# A nanobody against a dinitrogenase iron-molybdenum cofactor biosynthesis domain

The surface covered by this nanobody comprised a loop, neighboring β-strands and one face of a helix. It belonged to a bacterial dinitrogenase iron-molybdenum cofactor biosynthesis domain-containing protein. All structures and effects described here were predicted by modelling, and none was tested in the laboratory.

Target sequence: MRIAFTSTGKSWDSIIDSRFGRTEYIVIFDEETKTLELVDNSAVKNEAHGAGTATAQKMYEVKPDVLITGNGPGETAATALKNLNMKIYVDAHNLTLEQAYESYRNGALKEI

Starting nanobody: QVQLVESGGGLVQAGGSLRLSCAVSGRTASKLNTGWFRQAPGKEREFVAGISSFLGGIYVADSAKGRFTISRDNAKNSVYLQMDSLKPEDTALYYCAATRRLLTKSGITPSDFDYWGQGTQVTVSS

Predicted starting complex, target first:
């Protein structure tokens, strides 16, 4: 499984970014290799409109199996994500990336 | 205060082996990602190998693949670099380094690391 997190930073102690569309970073953990990929999404802050769609496009480039986030994608971004075979888990508010992964593994996160 | 102390360097003939050790101490030592860098005279410091504190992901530079193995002893907060099939071009000052930042396949550079040891010299004779 390749697990994507919306993240406020570049550490396992970083907090989940509650915003899907304007997340600064996307961290991808590969459970098989135990290695990470970092996608710098900070350029999205320069978008007056379409931040969610731009971030959704990053998801199509990365193609994770799972997304863990806070609020989840808005309607426009969710529509953009429909063709991606990706499970979305939400409400990871105030969790570190480490805590969010543990909550996902324990079945404690809400799937939408 | 995080401290890193390297040991195990020395002089070895080409084809030989050495094992470097890095003792990591401090309140957050168990949460640090740790790596080895090296610097030959006149060259920039370059990444050799790294290991993530969470879930133990391993990263190895192309120049070291198949020859060098990184490992961690969590009970001792120590990280090891086993260097086999050593070549003269491996001659360098080897630094242990640590960071709270994630190690990623996107690239690992000296600027990603907050804490550095003093280095241990490895000299490989032909």
């Amino acid at each position: 499984m390749r697990i994507a997190f919306t993240s406020t930073g570049k550490s396992w102690d970083s907090i989940i970014d509650s915003r899907f569309g304007r997340t600064e970073y996307i961290v991808i953990f590969d459970e098989e290799t135990k290695t990470l990929e970092l996608v710098d999404n900070s350029a999205v802050k320069n978008e007056a409109h379409g931040a969610g769609t731009a971030t959704a496009q990053k998801m199509y480039e990365v193609k994770p199996d799972v997304l863990i986030t806070g609020n989840g994608p808005g309607e426009t971004a969710a529509t953009a994500l429909k063709n991606l075979n990706m499970k979305i888990y939400v409400d990871a508010h105030n969790l570190t990336l480490e805590q969010a992964y543990e909550s996902y593994r324990n079945g404690a996160l809400k799937e939408i | 205060q995080v401290q890193l102390v390297e040991s195990g360097g020395g002089l070895v003939q080409a084809g030989g082996s050495l094992r470097l050790s890095c003792a990591v101490s401090g309140r957050t030592a168990s949460k640090l990602n740790t790596g080895w860098f090296r610097q030959a005279p006149g060259k920039e410091r370059e990444f050799v190998a790294g290991i993530s504190s969470f879930l133990g992901g391993i990263y190895v530079a192309d120049s070291a693949k198949g020859r060098f193995t990184i490992s961690r002893d969590n009970a001792k907060n120590s990280v090891y670099l086993q260097m086999d099939s050593l070549k003269p071009e491996d001659t360098a000052l080897y630094y242990c380094a640590a960071t709270r930042r994630l190690l990623t396949k996107s690239g690992i550079t000296p600027s990603d690391f907050d804490y550095w040891g003093q280095g241990t010299q490895v000299t490989v004779s032909s």

Residues are numbered sequentially along each chain, without an antibody numbering scheme. The binder's CDR3 ran from the target's K10–D13 loop along its T35–L38 strand, while CDR2 reached the helix bearing E98 and Y101. Every substitution was in the binder, and each mutant was compared with the template, the best design up to that point.

## The target's loop and helix

R101D replaced an arginine that lay close to the like charge of target K10. The substitution was computed to be favorable and entered the template. The aspartate packed against K10 and formed a salt bridge, probably turning repulsion into attraction.

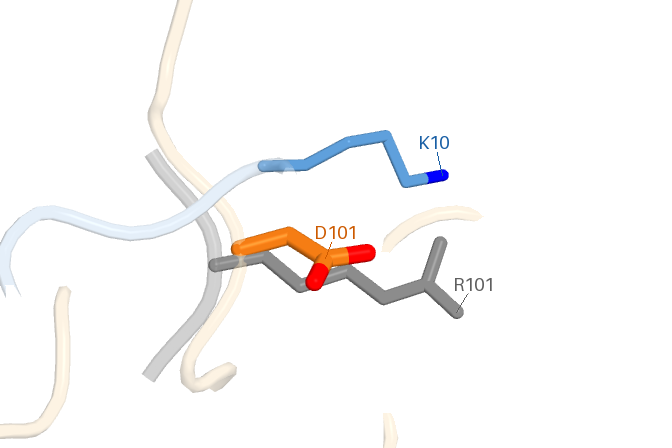
R101D beside target K10, with the old side chain gray, the new one orange and target residues blue. The close-ups each come from a single predicted structure, whose polar contacts are dashed; the discussion ignores those that don't recur across predictions.

F54L changed a phenylalanine that rested on target W12, E98 and Y101. The computed effect was strongly unfavorable. No reliable binding pose emerged, suggesting that leucine could not replace a broad, flat ring against this aromatic patch.

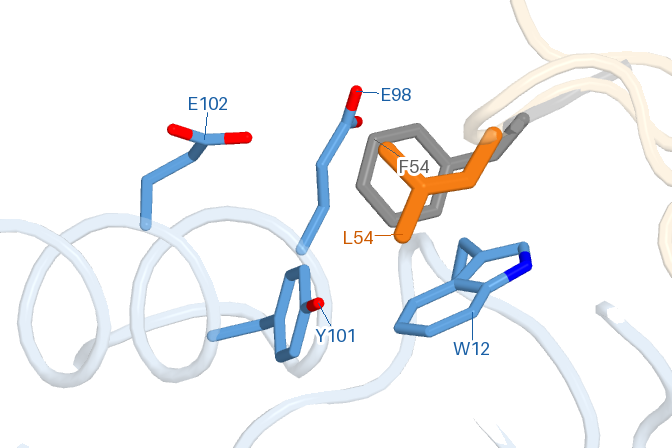
F54L with target W12, E98, Y101 and E102.

F54N altered the same ring, while T104W replaced a threonine lying on target L36 and E37. This mutant was computed to be highly unfavorable, and its placement was uncertain. Losing the phenylalanine could have sufficed, so the tryptophan's effect remained unknown.

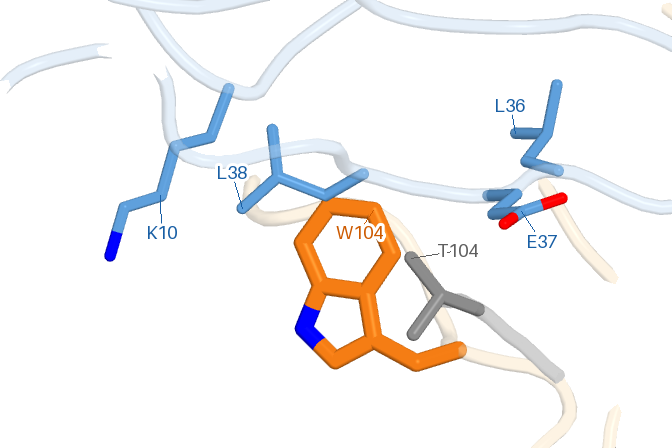
T104W with target K10, L36, E37 and L38.

## CDR3 and CDR2 along the strands

L102I changed a leucine that packed on target K10, S11, W12, V27 and L36 and shared a backbone hydrogen bond with K10. Its partner, L103S, replaced one that only grazed L36. Together they were computed to be unfavorable. I102 exchanged W12 for E37 and L38, and S103 bonded backbone to backbone with L38. However, binder D101 lost its salt bridge and L55 left target Y101, so a shift of the interface may have outweighed the gains.

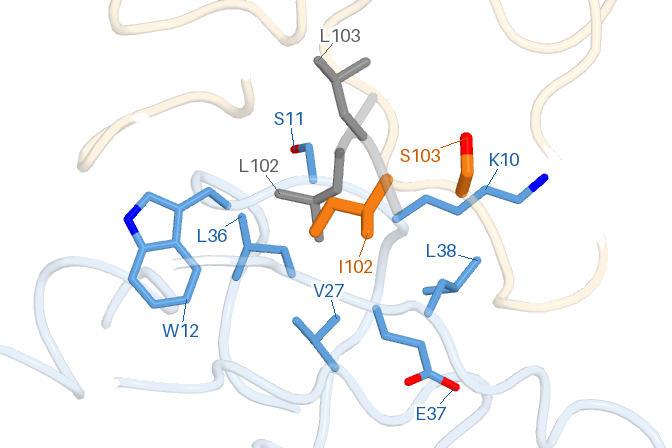
L102I and L103S with target K10, W12, V27, L36 and L38.

F54H altered the ring on target W12, E98 and Y101, and G57Y enlarged a glycine that brushed target K34. Modelling found the pair very unfavorable, with no dependable pose. Histidine's smaller, more polar ring may have suited the patch poorly, or tyrosine may have crowded CDR2.

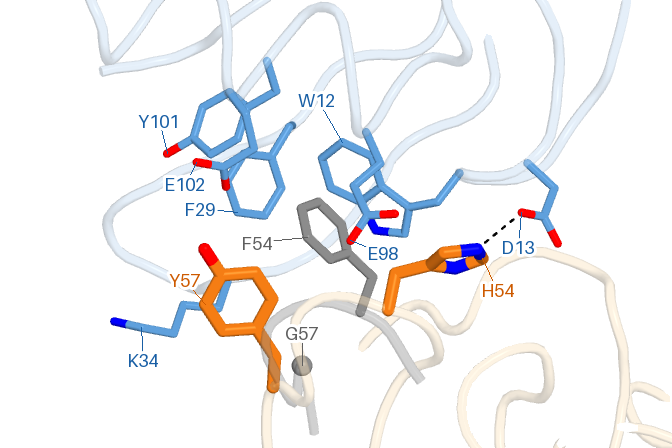
F54H and G57Y with target W12, F29, K34, E98 and Y101.

L102S shortened the leucine spanning the target's loop and strands, while T104I replaced the threonine on target L36 and E37. The combination was computed to be favorable and became the template. S102 touched S11 and hydrogen-bonded to the W12 backbone, I104 reached L38 as well, and binder S106 gained hydrogen bonds to E37. A better fit along the strand perhaps offset the salt bridges lost by binder R100 and D101, though neither substitution could be credited alone.

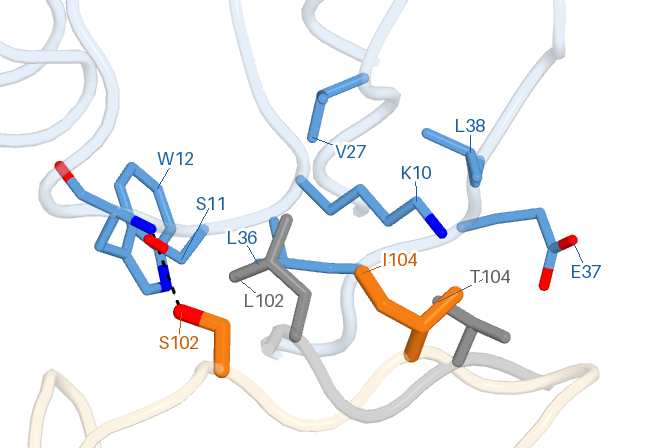
L102S and T104I with target S11, W12, L36, E37 and L38.

K105L replaced a lysine whose backbone bonded to that of target L36. The calculation rated it unfavorable. Leucine kept the bond and added packing on target T35, while binder L55 lost touch with K34. These contacts explained little, though a positive charge may have been useful near target E37.

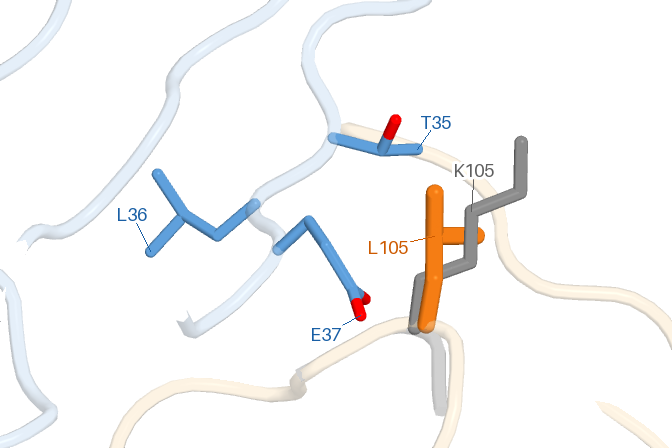
K105L with target T35, L36 and E37.

L103P changed the leucine grazing target L36, and S106K removed a serine hydrogen-bonded to target E37. The computed result was severely unfavorable, and the binder could not be placed with confidence. Proline might have distorted CDR3, or lysine might have disrupted the bonds to E37.

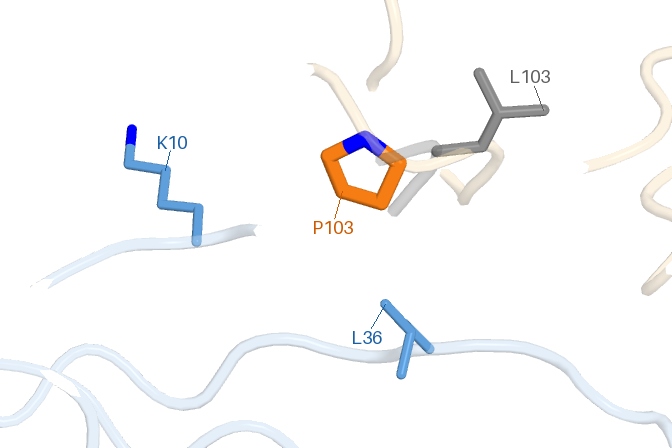
L103P, laid onto the earlier design's pose, with target K10 and L36.

S102I replaced the serine contacting target S11 and W12, while K105G removed the side chain from the residue paired with target L36. This pair was computed to be strongly unfavorable. No trustworthy pose was found, possibly because glycine loosened the backbone pairing with the strand.

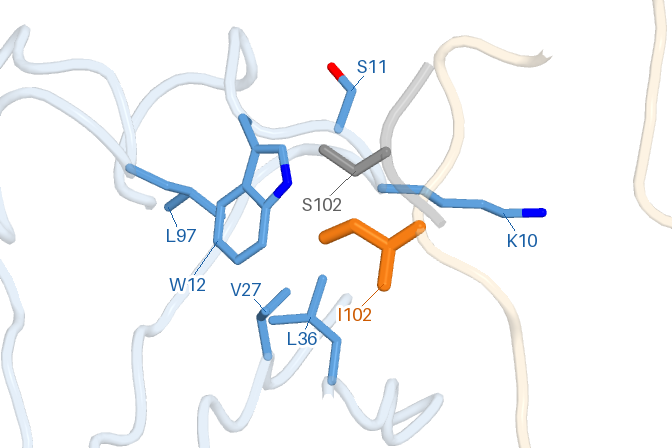
S102I with target K10, S11, W12, V27 and L36.

G57E changed the glycine skimming target T33 and K34, and S102W the serine beside target S11 and W12. Their computed effect was highly unfavorable. The binding geometry became uncertain; either larger side chain may have lacked room.

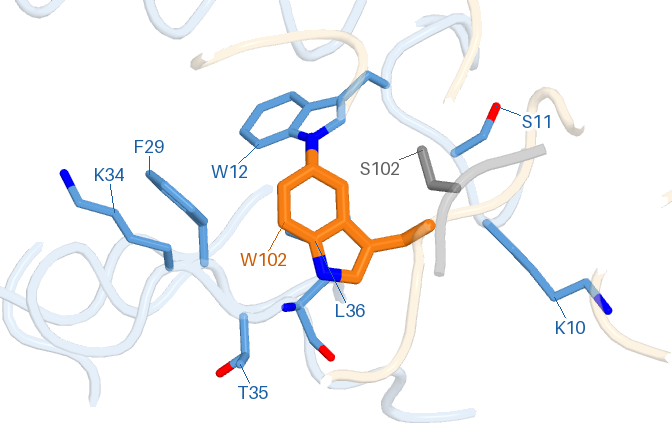
S102W with target K10, S11, W12, F29 and L36.

## The surface around target L36

S52E lengthened a serine that scarcely reached target K34, and S102I again replaced the serine at target S11 and W12. The mutant was computed to be favorable, and both substitutions were carried forward. E52 packed on L36, while I102 covered K10, S11, V27 and L36 and restored the backbone bond to K10. Binder K31 also gained salt bridges to target D13 and E98. Hydrophobic packing at 102 plausibly helped, but isoleucine had appeared in two unfavorable pairs, so its accompanying substitution evidently mattered.

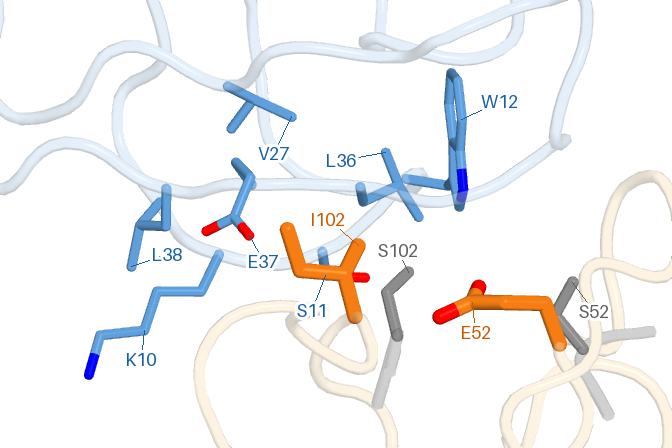
S102I and S52E with target K10, S11, V27 and L36.

E52Y replaced the glutamate lying on target L36, and G57L the glycine near target K34. Modelling judged this very unfavorable and gave no convincing pose. Added bulk at either position could have pushed CDR2 off the surface.

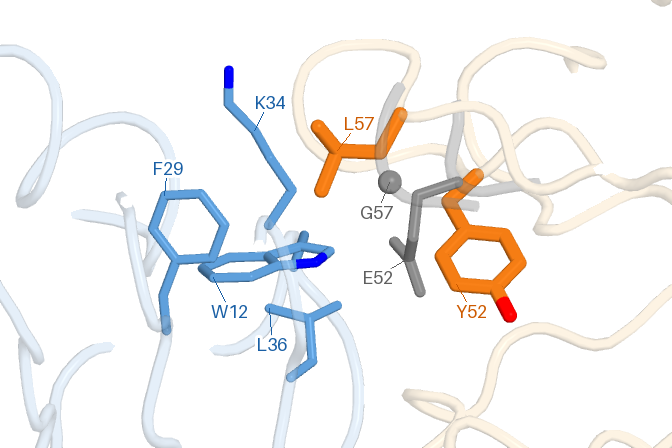
G57L and E52Y with target W12, F29, K34 and L36.

L103F enlarged the leucine that made only glancing contact with target L36. It was computed to be strongly unfavorable. Phenylalanine made equally little contact, but binder I104 and S106 lost their hold on target E37. Position 103 therefore seemed to shape CDR3 and position its neighbors.

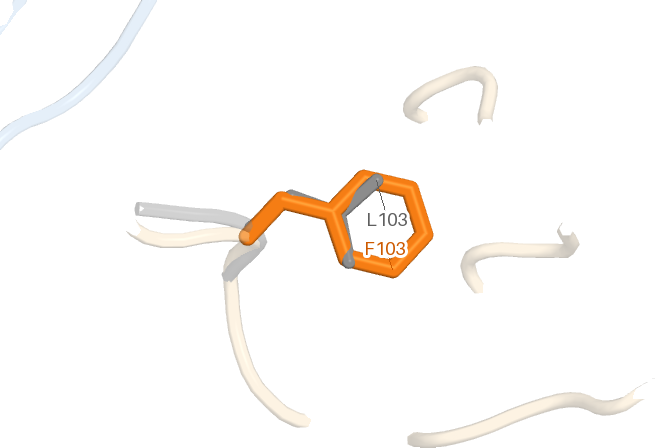
L103F, with no target residue close enough to be drawn.

E52F put a ring in place of the glutamate on target L36. The computed effect was severely unfavorable. As with tyrosine, no reliable pose remained, suggesting that a site that accepted serine and flexible glutamate could not fit a rigid ring.

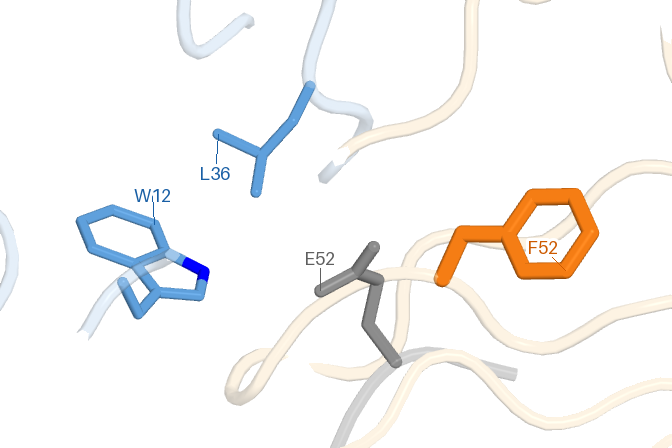
E52F with target W12 and L36.

L55N replaced a leucine packed on target F29 and Y101, and L103Q the one grazing target L36. The pair was computed to be highly unfavorable. N55 kept F29 but traded Y101 for K34, Q103 stayed peripheral, and binder E52 and I104 lost packing on the strand. Asparagine may have suited the aromatic surface poorly, although the change at 103 could also have been responsible.

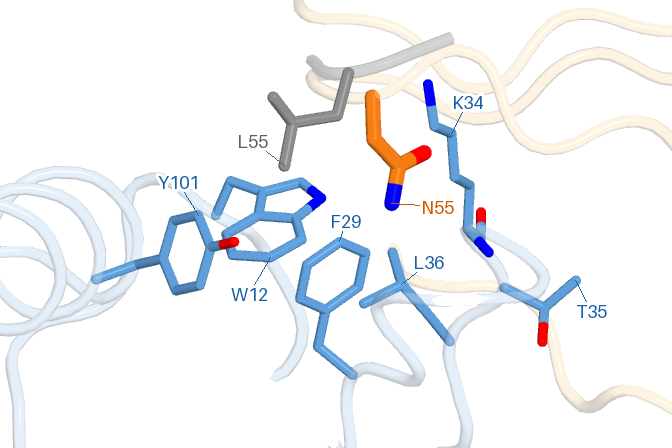
L55N with target W12, F29, K34 and Y101.

## The loop and strand contacts of CDR3

R100S removed an arginine that formed a salt bridge with target D13 and a backbone hydrogen bond to target S11. The change was computed to be neutral, and the template kept arginine. Serine preserved the hydrogen bond, so the lost salt bridge apparently contributed little.

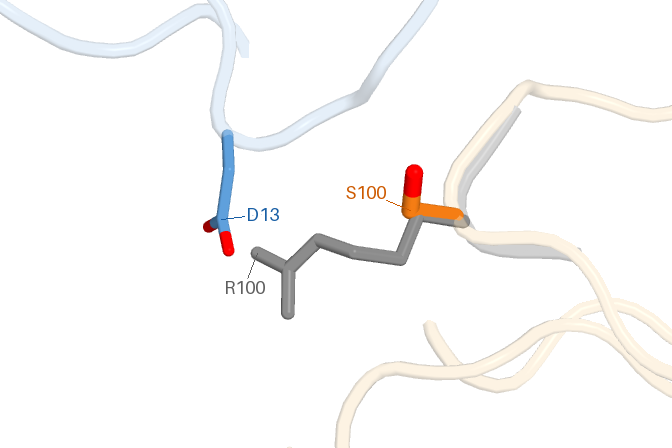
R100S with target D13.

D101P replaced the aspartate packed against target K10. The prediction was strongly unfavorable. Proline only brushed K10 and S11, and three binder residues lost target contacts: K31 with D13, R100 with S11 and I102 with V27. Besides removing the charge, proline probably bent CDR3 away from the target's loop.

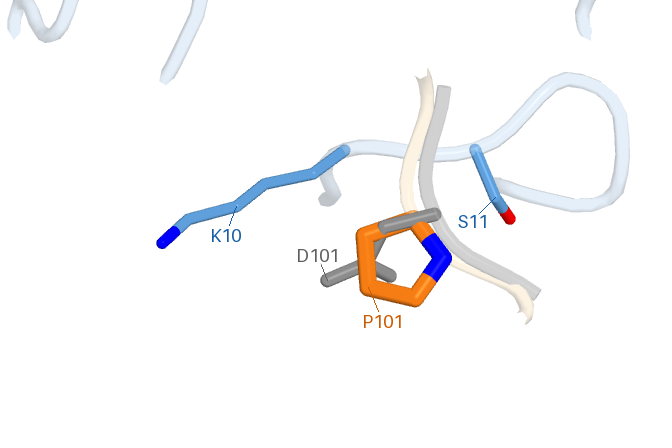
D101P with target K10 and S11.

L103V shortened the leucine near target L36, while K105M replaced the lysine that bonded to L36 and packed on target E37. This mutant was computed to be very unfavorable. V103 remained marginal, M105 held no stable contact, and binder Y59 lost its hydrogen bond to the L36 backbone. Either substitution could have disturbed the pairing with the strand.

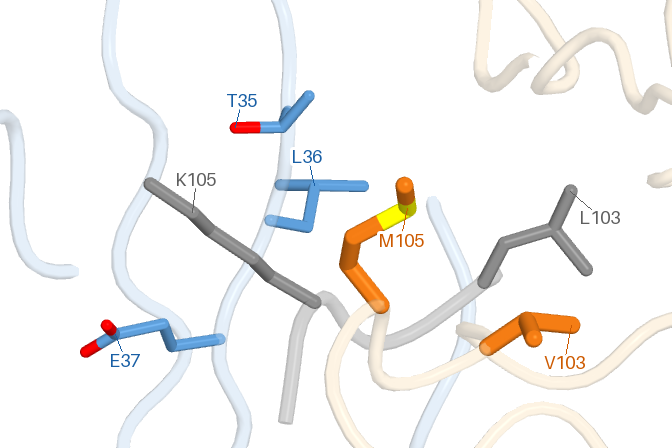
K105M and L103V with target T35, L36 and E37.

## The whole interface

The best design carried S52E, R101D, L102I and T104I. It was computed to be far more favorable than the starting nanobody, with a confidently predicted interface.

Final nanobody: QVQLVESGGGLVQAGGSLRLSCAVSGRTASKLNTGWFRQAPGKEREFVAGIESFLGGIYVADSAKGRFTISRDNAKNSVYLQMDSLKPEDTALYYCAATRDILIKSGITPSDFDYWGQGTQVTVSS

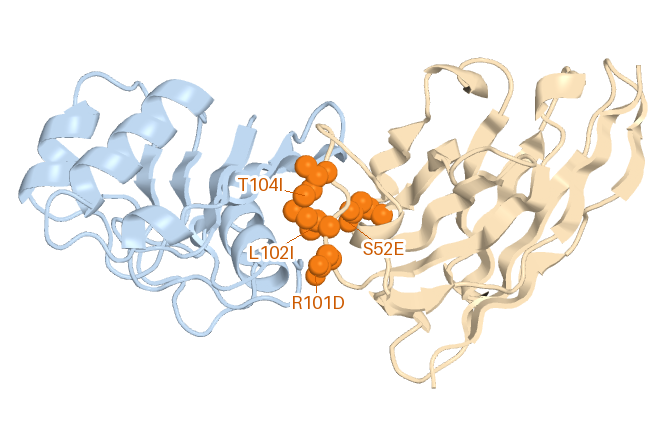
The final complex, with the target pale blue, the binder pale orange and the side chains that differ from the start as orange spheres.

At the target's helix and the nearby W12 and F29, the predictions favored phenylalanine at binder position 54 and leucine at 55. At its loop they favored aspartate at 101 facing K10, whereas the arginine at 100 was dispensable. Isoleucine at 102 covered target V27 and L36, although leucine and serine also served in earlier templates.

Along the target's strand, the preferred arrangement placed binder E52 on L36, I104 on E37 and L38, and S106 within hydrogen-bonding reach of E37, with Y59 and K105 bonded to the L36 backbone. Leucine at 103 was worth keeping despite its slight contact. The predictions argued against rings at 52, proline at 101 and replacing F54 or K105, and, on evidence from paired substitutions only, against enlarging G57.